# A helical minibinder against a DUF86 domain-containing protein

The target was a bacterial protein containing a DUF86 domain, and the sequence used may represent only one domain of it.

Target sequence: MQPESKSLLHDVVRSIQSIRTFVHGRTFEQYKEDELLRSAVERKLEIIGEALNLLHKREPEVASALPDHRAAISFRNILIHGYSRVDHAIVWTVVTGRLEPLERAAKALLEAPEP

The 75-residue starting binder: MSEILIYILRLLIDILKDLKKDKKGDKKDKKEKIELAKDAIKFGYELFKDNEKEKKIFKKVVKKIKKKLKKLEKN

Here is the predicted structure of the unmutated complex.
């Protein structure tokens, strides 16, 4: 795995960890009413999607080991283009239910020895 | 039906309704709405690819939306 791809995977892991910290102990209603929290979470999702987009282009075999990586790329684009149209509930559902497998796989790739 | 599937389908339908209402609208604004719809379609395909029931429902709705989007893109 190339050094730049390791850097991209670190960005993904750190951004997921930031999201977890930001939403920890919060309900959806609290998330929905907190514009600063929503903005911080959305920004981290954009970083994740951009990092996965670059990883997909640079080393597609590494990217293919990450569950939902293409979905995350597409979600970044939705957040950028659809700002006012995206129901906050979909973002909440994604961050509370879909990021853990991606984080686990990214960590595993960073910790794996090279053959 | 999962909450994410419902929200994505609702987003696509809302975009299509806005495009129909805005027939004489700004070409740039129309193009941005079409690109948003395309991104939502890509997101859904990738997200639902491993759930055959959600995948089938999503494909049916997307087939109709793509026909309408192609028509609107030509104008």
């Amino acid at each position: 795995m190339q050094p730049e791809s390791k850097s991209l995977l670190h960005d993904v892991v750190r951004s997921i960890q930031s999201i977890r910290t930001f939403v920890h102990g919060r309900t959806f209603e609290q998330y929905k009413e907190d514009e600063l929290l929503r903005s911080a979470v959305e920004r981290k999702l954009e970083i994740i999607g951009e990092a996965l987009n670059l990883l997909h282009k640079r080393e597609p075999e590494v990217a293919s080991a990450l569950p939902d990586h293409r979905a995350a790329i597409s979600f970044r684009n939705i957040l950028i283009h659809g700002y006012s149209r995206v129901d906050h509930a979909i973002v909440w559902t994604v961050v509370t239910g879909r990021l853990e497998p991606l984080e686990r796989a990214a960590k595993a790739l960073l910790e794996a020895p090279e053959p | 039906m999962s909450e994410i599937l419902i929200y994505i389908l609702r987003l696509l339908i809302d975009i299509l309704k806005d495009l129909k209402k805005d027939k004489k609208g700004d070409k740039k604004d129309k193009k941005e709405k079409i690109e948003l719809a395309k991104d939502a379609i890509k997101f859904g395909y990738e997200l639902f690819k491993d759930n055959e029931k959600e995948k089938k429902i999503f494909k049916k709705v997307v087939k109709k939306i793509k026909k309408k989007l192609k028509k609107l893109e030509k104008n």

The site on the target comprised a helical stretch from Arg70 to Ile78, a loop from His81 to Asp87, and a second helical stretch from Ala89 to Arg98. Binder helix 1 lay against the target's Arg85, Asp87, Ile90 and Thr93, while binder helix 2 ran past its Arg70, Ala71, Phe75, Ile78 and Arg98.

All structures and binding changes described here were computed by modelling the interface, and none was measured. Each design was made from, and compared with, the best one so far, called the parent sequence.

## The two binder helices

The first design carried Leu11His/Ala40Leu/Leu47Glu. Binder Leu11 had rested on the target's Arg85, Ala40 had grazed its Ile78, and Leu47 had lain against its Arg98. With these swaps, the target was predicted to find the binder an essentially unchanged partner. His11 hydrogen-bonded to the target backbone at Arg85 and Asp87, Leu40 met Ile78, and Glu47 formed a salt bridge with Arg98. The new contacts brought no net advantage, and the parent sequence stayed.

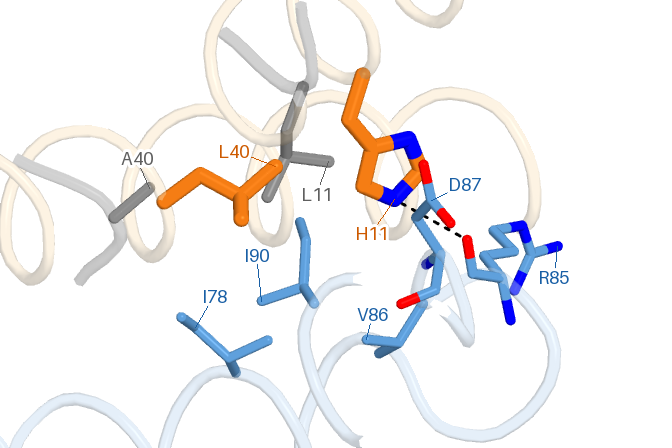
Leu11His and Ala40Leu near target Ile78, Arg85, Asp87 and Ile90, with old side chains gray, new ones orange and target residues blue. Each close-up shows one of several predicted models, with close polar atoms joined by dashes; the description keeps to bonds found in a majority of the models.

Ile4Leu altered a helix 1 residue that sat on the target's Ile90 and Thr93. The binder carrying it outperformed the parent sequence in predicted binding, and the swap was kept. Leu4 touched the same residues, so the contacts did not explain the gain. Leucine's different branching, or its greater preference for helices, may have helped.

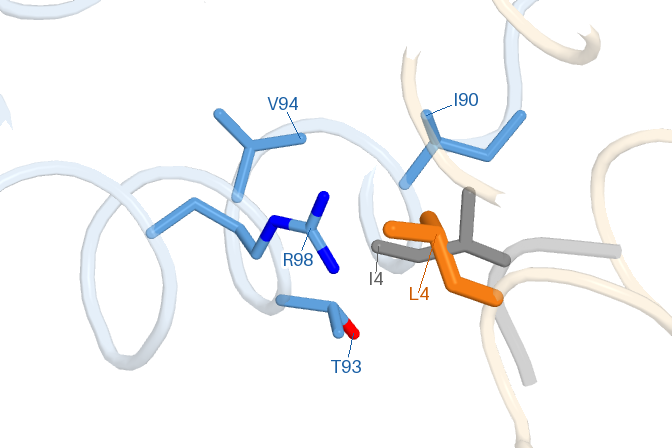
Ile4Leu beside target Ile90, Thr93, Val94 and Arg98.

Glu32Gln removed a charge from a helix 2 position with no steady hold on the target. The swap left predicted affinity about where it was and was not retained. Gln32 also found no lasting partner.

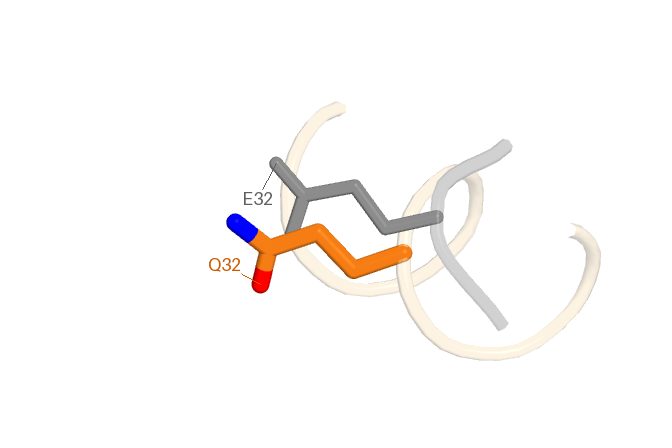
Glu32Gln, with no target residue close enough to be drawn.

Leu11Gln replaced a leucine that now only brushed the target's Arg85 and Ile90. The target was predicted to find this binder a far looser partner, and the swap was dropped. The model could not place the binder reliably, leaving no contacts to interpret. An amide needs hydrogen-bond partners, and in this background it may have lacked them.

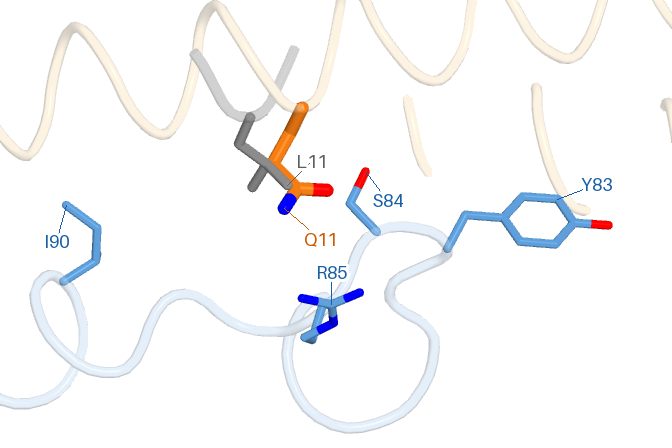
Leu11Gln near target Tyr83, Ser84, Arg85 and Ile90.

Asp14Ser shortened and neutralized a helix 1 side chain that had no regular contact with the target. This design roughly matched the parent sequence in modelled binding and did not replace it. Ser14 stayed out of contact too, suggesting a peripheral position.

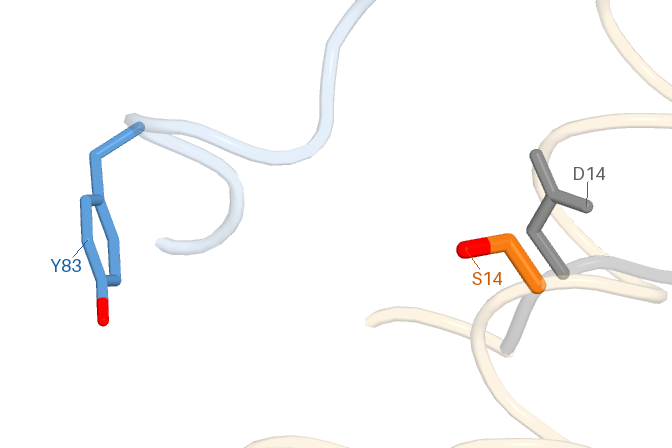
Asp14Ser with target Tyr83.

Leu47Glu was then tried alone, at a residue engaging the target's Arg98 through a backbone hydrogen bond. It spared predicted affinity without improving it, so leucine stayed. Glu47 made a salt bridge with Arg98 but also approached the target's Asp68, and attraction and repulsion may have cancelled.

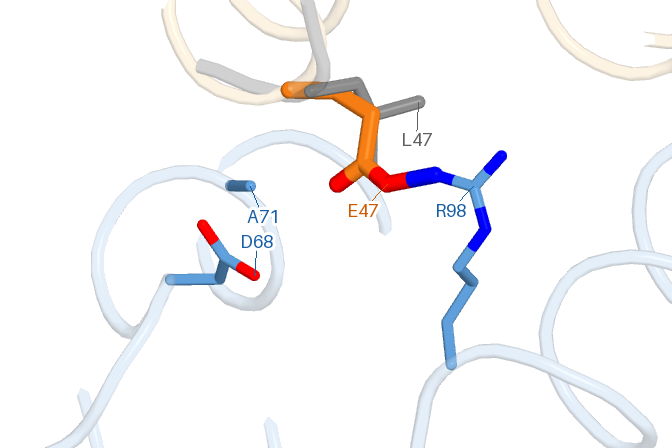
Leu47Glu among target Asp68, Ala71 and Arg98.

## Around the target's Ile78, Ile90 and Arg98

Tyr7Val/Leu36Phe/Glu46Gln changed both helices. Binder Tyr7 had covered the target's Ala89 and Ile90, Leu36 had touched its Ile78, and Glu46 had lain along its Arg70 and Ala71, pairing with the arginine's charge. The target was predicted to find this binder a much looser partner, and it was set aside. Phe36 spread onto Gly82, Arg85 and Val86, but Val7 no longer reached Ala89 and Gln46 gave up the salt bridge. Those losses may have dominated, though no single swap could be blamed.

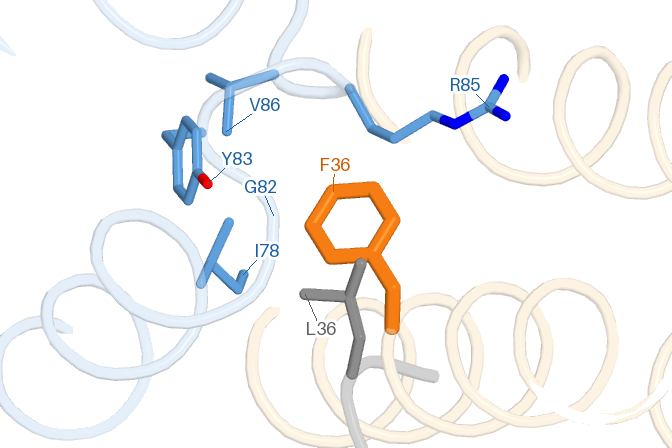
Leu36Phe against target Ile78, Gly82, Tyr83, Arg85 and Val86.

Tyr7Leu returned to the residue covering the target's Ala89 and Ile90. This binder surpassed the parent sequence in predicted binding and took its place. Leu7 kept both contacts and binder Leu11 settled onto Ile90, while the salt bridge to target Arg85 passed from binder Asp18 to Asp29. Leucine plausibly offered enough reach for this nonpolar patch without the bulk of a ring.

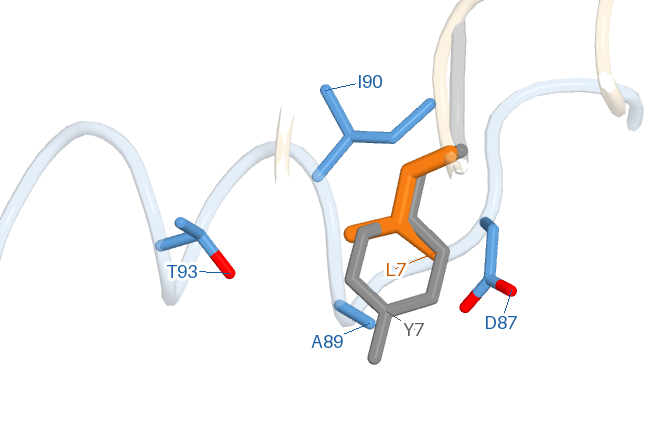
Tyr7Leu beside target Asp87, Ala89, Ile90 and Thr93.

In Arg10Asn/Ala40Lys/Leu47Pro, binder Arg10 had had no steady partner, Ala40 had skimmed the target's Ile78, and Leu47 had leaned on its Arg98. The combination severely compromised predicted affinity and was discarded. No dependable binding position emerged. Proline could have disrupted helix 2, and lysine would have brought a charge beside nonpolar Ile78, but the effects were not separated.

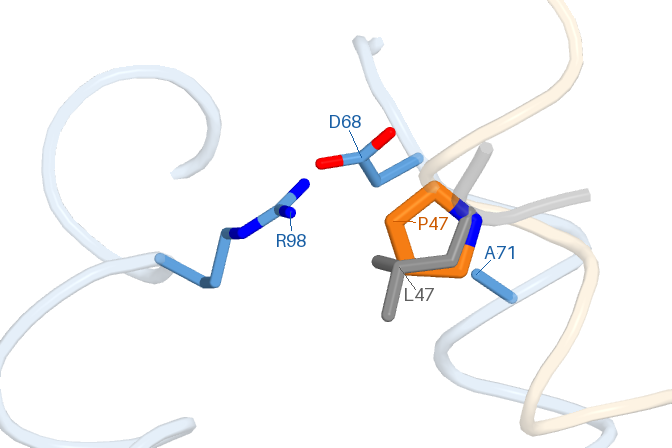
Leu47Pro laid onto the parent sequence's pose, near target Asp68, Ala71 and Arg98.

Phe48Tyr added a hydroxyl to a ring that only just reached the target's Arg98. The target was expected to find the binder much the same partner, and the swap was not adopted. Tyr48 remained at the fringe, where its hydroxyl apparently had little to do.

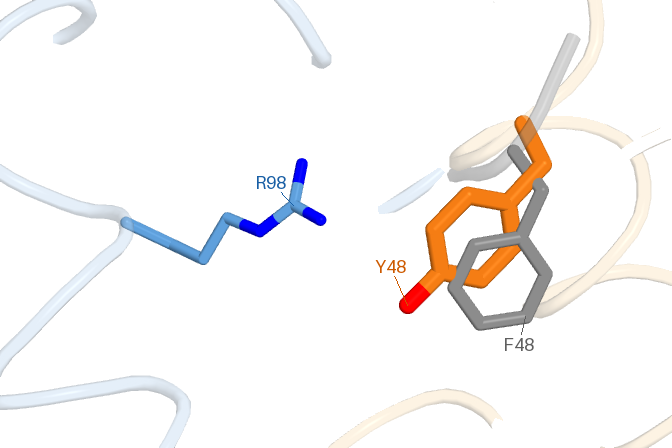
Phe48Tyr near target Arg98.

## The target loop and the Arg70–Ile78 stretch

Leu11Gln/Glu32Gln/Leu36Phe combined three earlier swaps. Binder Leu11 had been resting on the target's Ile90, Glu32 had been unengaged, and Leu36 had touched the target's Ile78, His81, Gly82 and Arg85. The design outperformed the parent sequence in predicted binding, and all three swaps were carried forward.

Gln11 hydrogen-bonded to the target backbone at Arg85 and Asp87. Gln32 lay on the target's Tyr83 and hydrogen-bonded to Arg85, and Phe36 extended to Val86. Loops often expose backbone groups that an amide can satisfy. Since Leu11Gln alone had fared so badly in the model, its value probably depended on its companions or on the newly acquired Leu7.

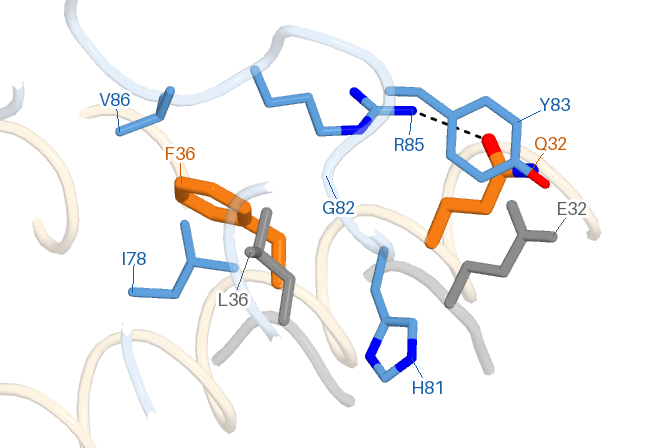
Leu36Phe and Glu32Gln beside target Ile78, His81, Gly82, Tyr83, Arg85 and Val86.

Lys49Glu reversed a binder charge lying close to the like-charged target Arg70. It left predicted affinity roughly intact and was not kept. Glu49 did form a salt bridge with Arg70, but such pairs probably contribute little when water competes for them at the rim of an interface.

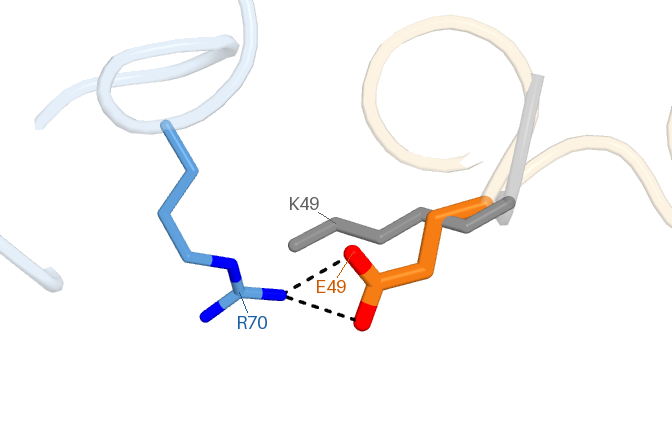
Lys49Glu near target Arg70.

Leu7Phe put a ring where leucine had touched the target's Ala89 and Ile90. The target was predicted to find this binder a far looser partner, so Leu7 stayed. The model gave no trustworthy complex. Tyrosine had fitted here earlier, so size alone was not the explanation, although the remodelled interface may have become less tolerant of a ring.

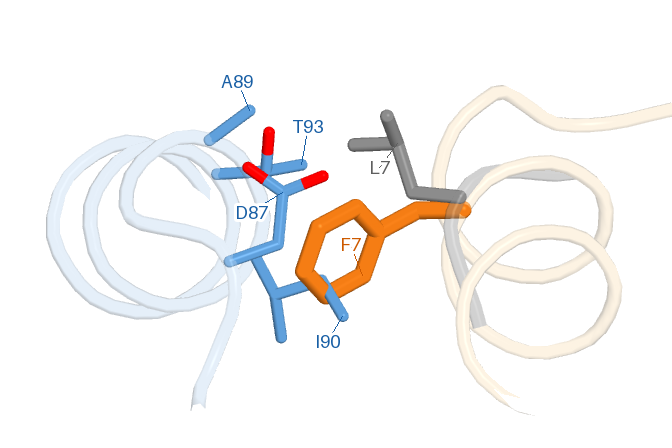
Leu7Phe laid onto the parent sequence's pose, near target Asp87, Ala89, Ile90 and Thr93.

Phe43Asp replaced a helix 2 ring nestled against the target's Ala71, Ser74, Phe75 and Ile78. This binder fell far below the parent sequence in predicted binding and was rejected. It had no well-defined position on the target. The likely cause was the loss of a broad hydrophobic contact, compounded by placing a carboxylate on a mostly nonpolar surface.

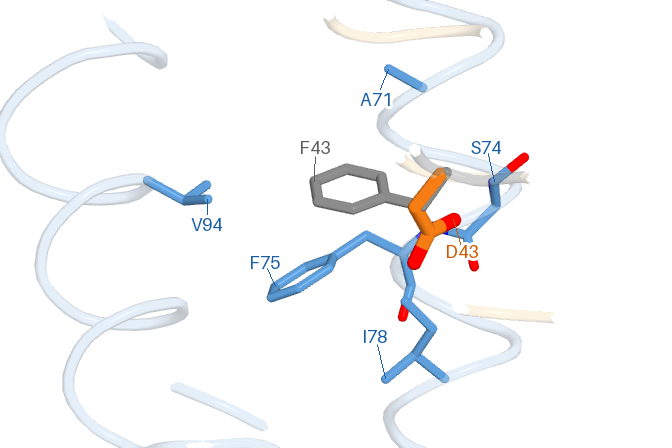
Phe43Asp laid onto the parent sequence's pose, near target Ala71, Ser74, Phe75, Ile78 and Val94.

Asp39Gly/Ala40Leu/Glu46Asp lay entirely in helix 2. Binder Asp39 had touched the target's Ile78 and hydrogen-bonded to its His81, Ala40 had grazed Ile78, and Glu46 had rested on the target's Arg70 and Ala71. The swaps boosted predicted affinity and entered the parent sequence.

Asp46 kept those contacts and added a hydrogen bond to target Ser74. Gly39 and Leu40 only skimmed Ile78, while binder Phe36 gained the target's His81 and Ser84. The polar links from binder Asp29 and Gln32 to target Arg85 disappeared. The shorter acid and a resettled Phe36 may both have helped, but credit could not be assigned to one swap.

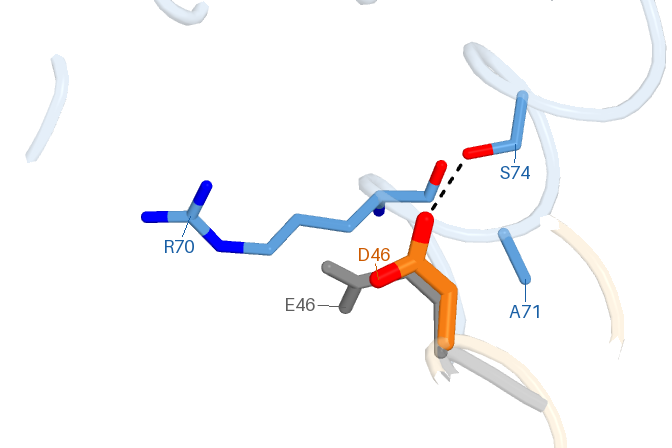
Glu46Asp beside target Arg70, Ala71 and Ser74.

## Across the nonpolar face and the loop

Leu7Tyr/Asp46Ser/Leu47Trp altered three contacting residues. Binder Leu7 had met the target's Ala89 and Ile90, Asp46 its Arg70, Ala71 and Ser74, and Leu47 its Ala71 and Arg98. The target was predicted to find this binder a much looser partner, and the design went no further. No reliable pose was found. Tyrosine reversed an earlier predicted gain, serine removed the acid beside Arg70, and tryptophan may have been too bulky; any of these could have contributed.

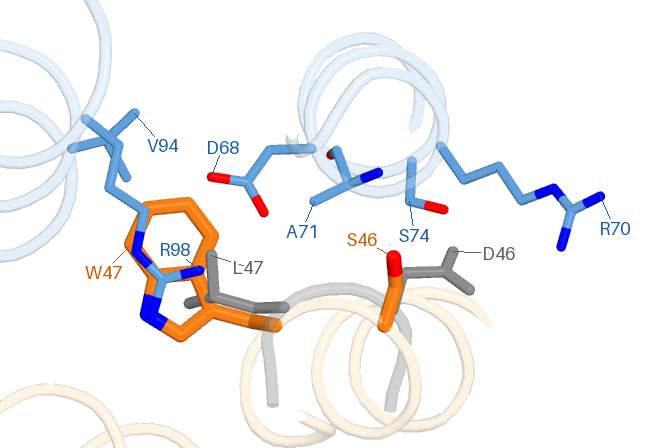
Leu47Trp and Asp46Ser near target Asp68, Arg70, Ala71, Ser74, Val94 and Arg98.

Gln11Glu/Leu40Tyr/Phe43Trp came next. Binder Gln11 had held the target's loop backbone, Leu40 had brushed its Ile78, and Phe43 had covered the patch around its Phe75. The design underperformed the parent sequence in predicted binding and was not retained. Both larger rings reached target Ile90, and Trp43 also met Val94 and hydrogen-bonded to the Ala71 backbone. However, Glu11 lost the loop hydrogen bonds and sat near the like-charged Asp87, while binder Leu4 and Ile8 left Ile90. The rings may have displaced helix 1 as the new charge weakened its hold.

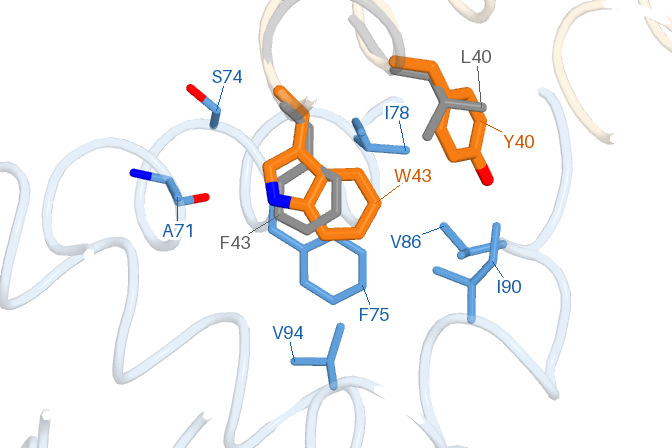
Phe43Trp and Leu40Tyr near target Ala71, Phe75, Ile78, Ile90 and Val94.

Asp29Glu lengthened a binder side chain that touched and hydrogen-bonded to the target's Tyr83. The swap made little difference to predicted affinity, and Asp29 stayed. Glu29 had no steady contact, suggesting that this link was dispensable.

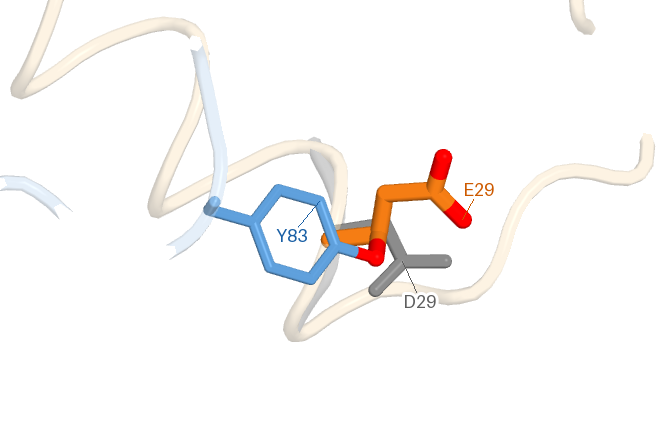
Asp29Glu near target Tyr83.

In Asp29Ala/Phe36Tyr/Asp46Glu, binder Asp29 had engaged the target's Tyr83, Phe36 had spanned its Ile78 and adjoining loop, and Asp46 had bonded to its Ser74. The target was predicted to find this binder a looser partner, and the parent sequence stood. Tyr36 hydrogen-bonded to the target backbone at Arg85 and Val86 but left His81 and Ser84. Ala29 lost Tyr83, Glu46 lost Ser74, and binder Gln11 slipped off Val86. The new bonds apparently did not repay these losses.

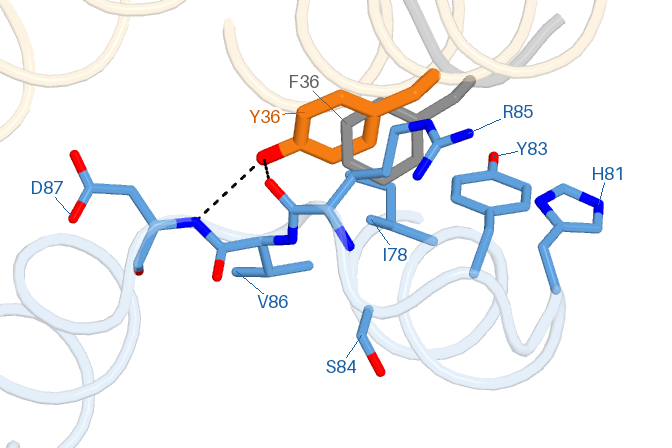
Phe36Tyr beside target Ile78, His81, Tyr83, Ser84, Arg85, Val86 and Asp87.

## The interface as a whole

The best design overall carried Ile4Leu/Tyr7Leu/Leu11Gln/Glu32Gln/Leu36Phe/Asp39Gly/Ala40Leu/Glu46Asp. It was predicted to bind far better than the starting binder, and its interface was modelled with confidence.

Final sequence: MSELLILILRQLIDILKDLKKDKKGDKKDKKQKIEFAKGLIKFGYDLFKDNEKEKKIFKKVVKKIKKKLKKLEKN

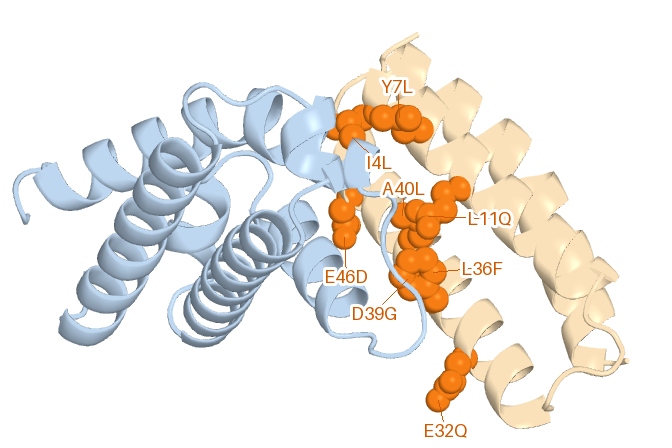
The final complex, with the target pale blue, the binder pale orange and the side chains that differ from the start as orange spheres.

The predictions favored leucines at binder positions 4 and 7, over the target's Ala89, Ile90 and Thr93, and phenylalanine at 43, against its Ala71, Phe75 and Ile78. At the target loop they favored Gln11 bonding to the backbone, but only as part of a set with Gln32 and Phe36 in the Leu7 background. A short acid at 46, introduced with Gly39 and Leu40, suited the target's Arg70 and Ser74, while Leu47 sufficed beside its Arg98.

They argued against an acid at binder position 43 and a ring at 7. Less certainly, because the swaps came in groups, they disfavored an acid at 11, lysine at 40, larger rings at 40 and 43, loss of the acid at 46, and proline or tryptophan at 47. Extra salt bridges at the rim brought no predicted gain. In the models, this target preferred well-fitted nonpolar side chains on its helices and neutral amides along its loop.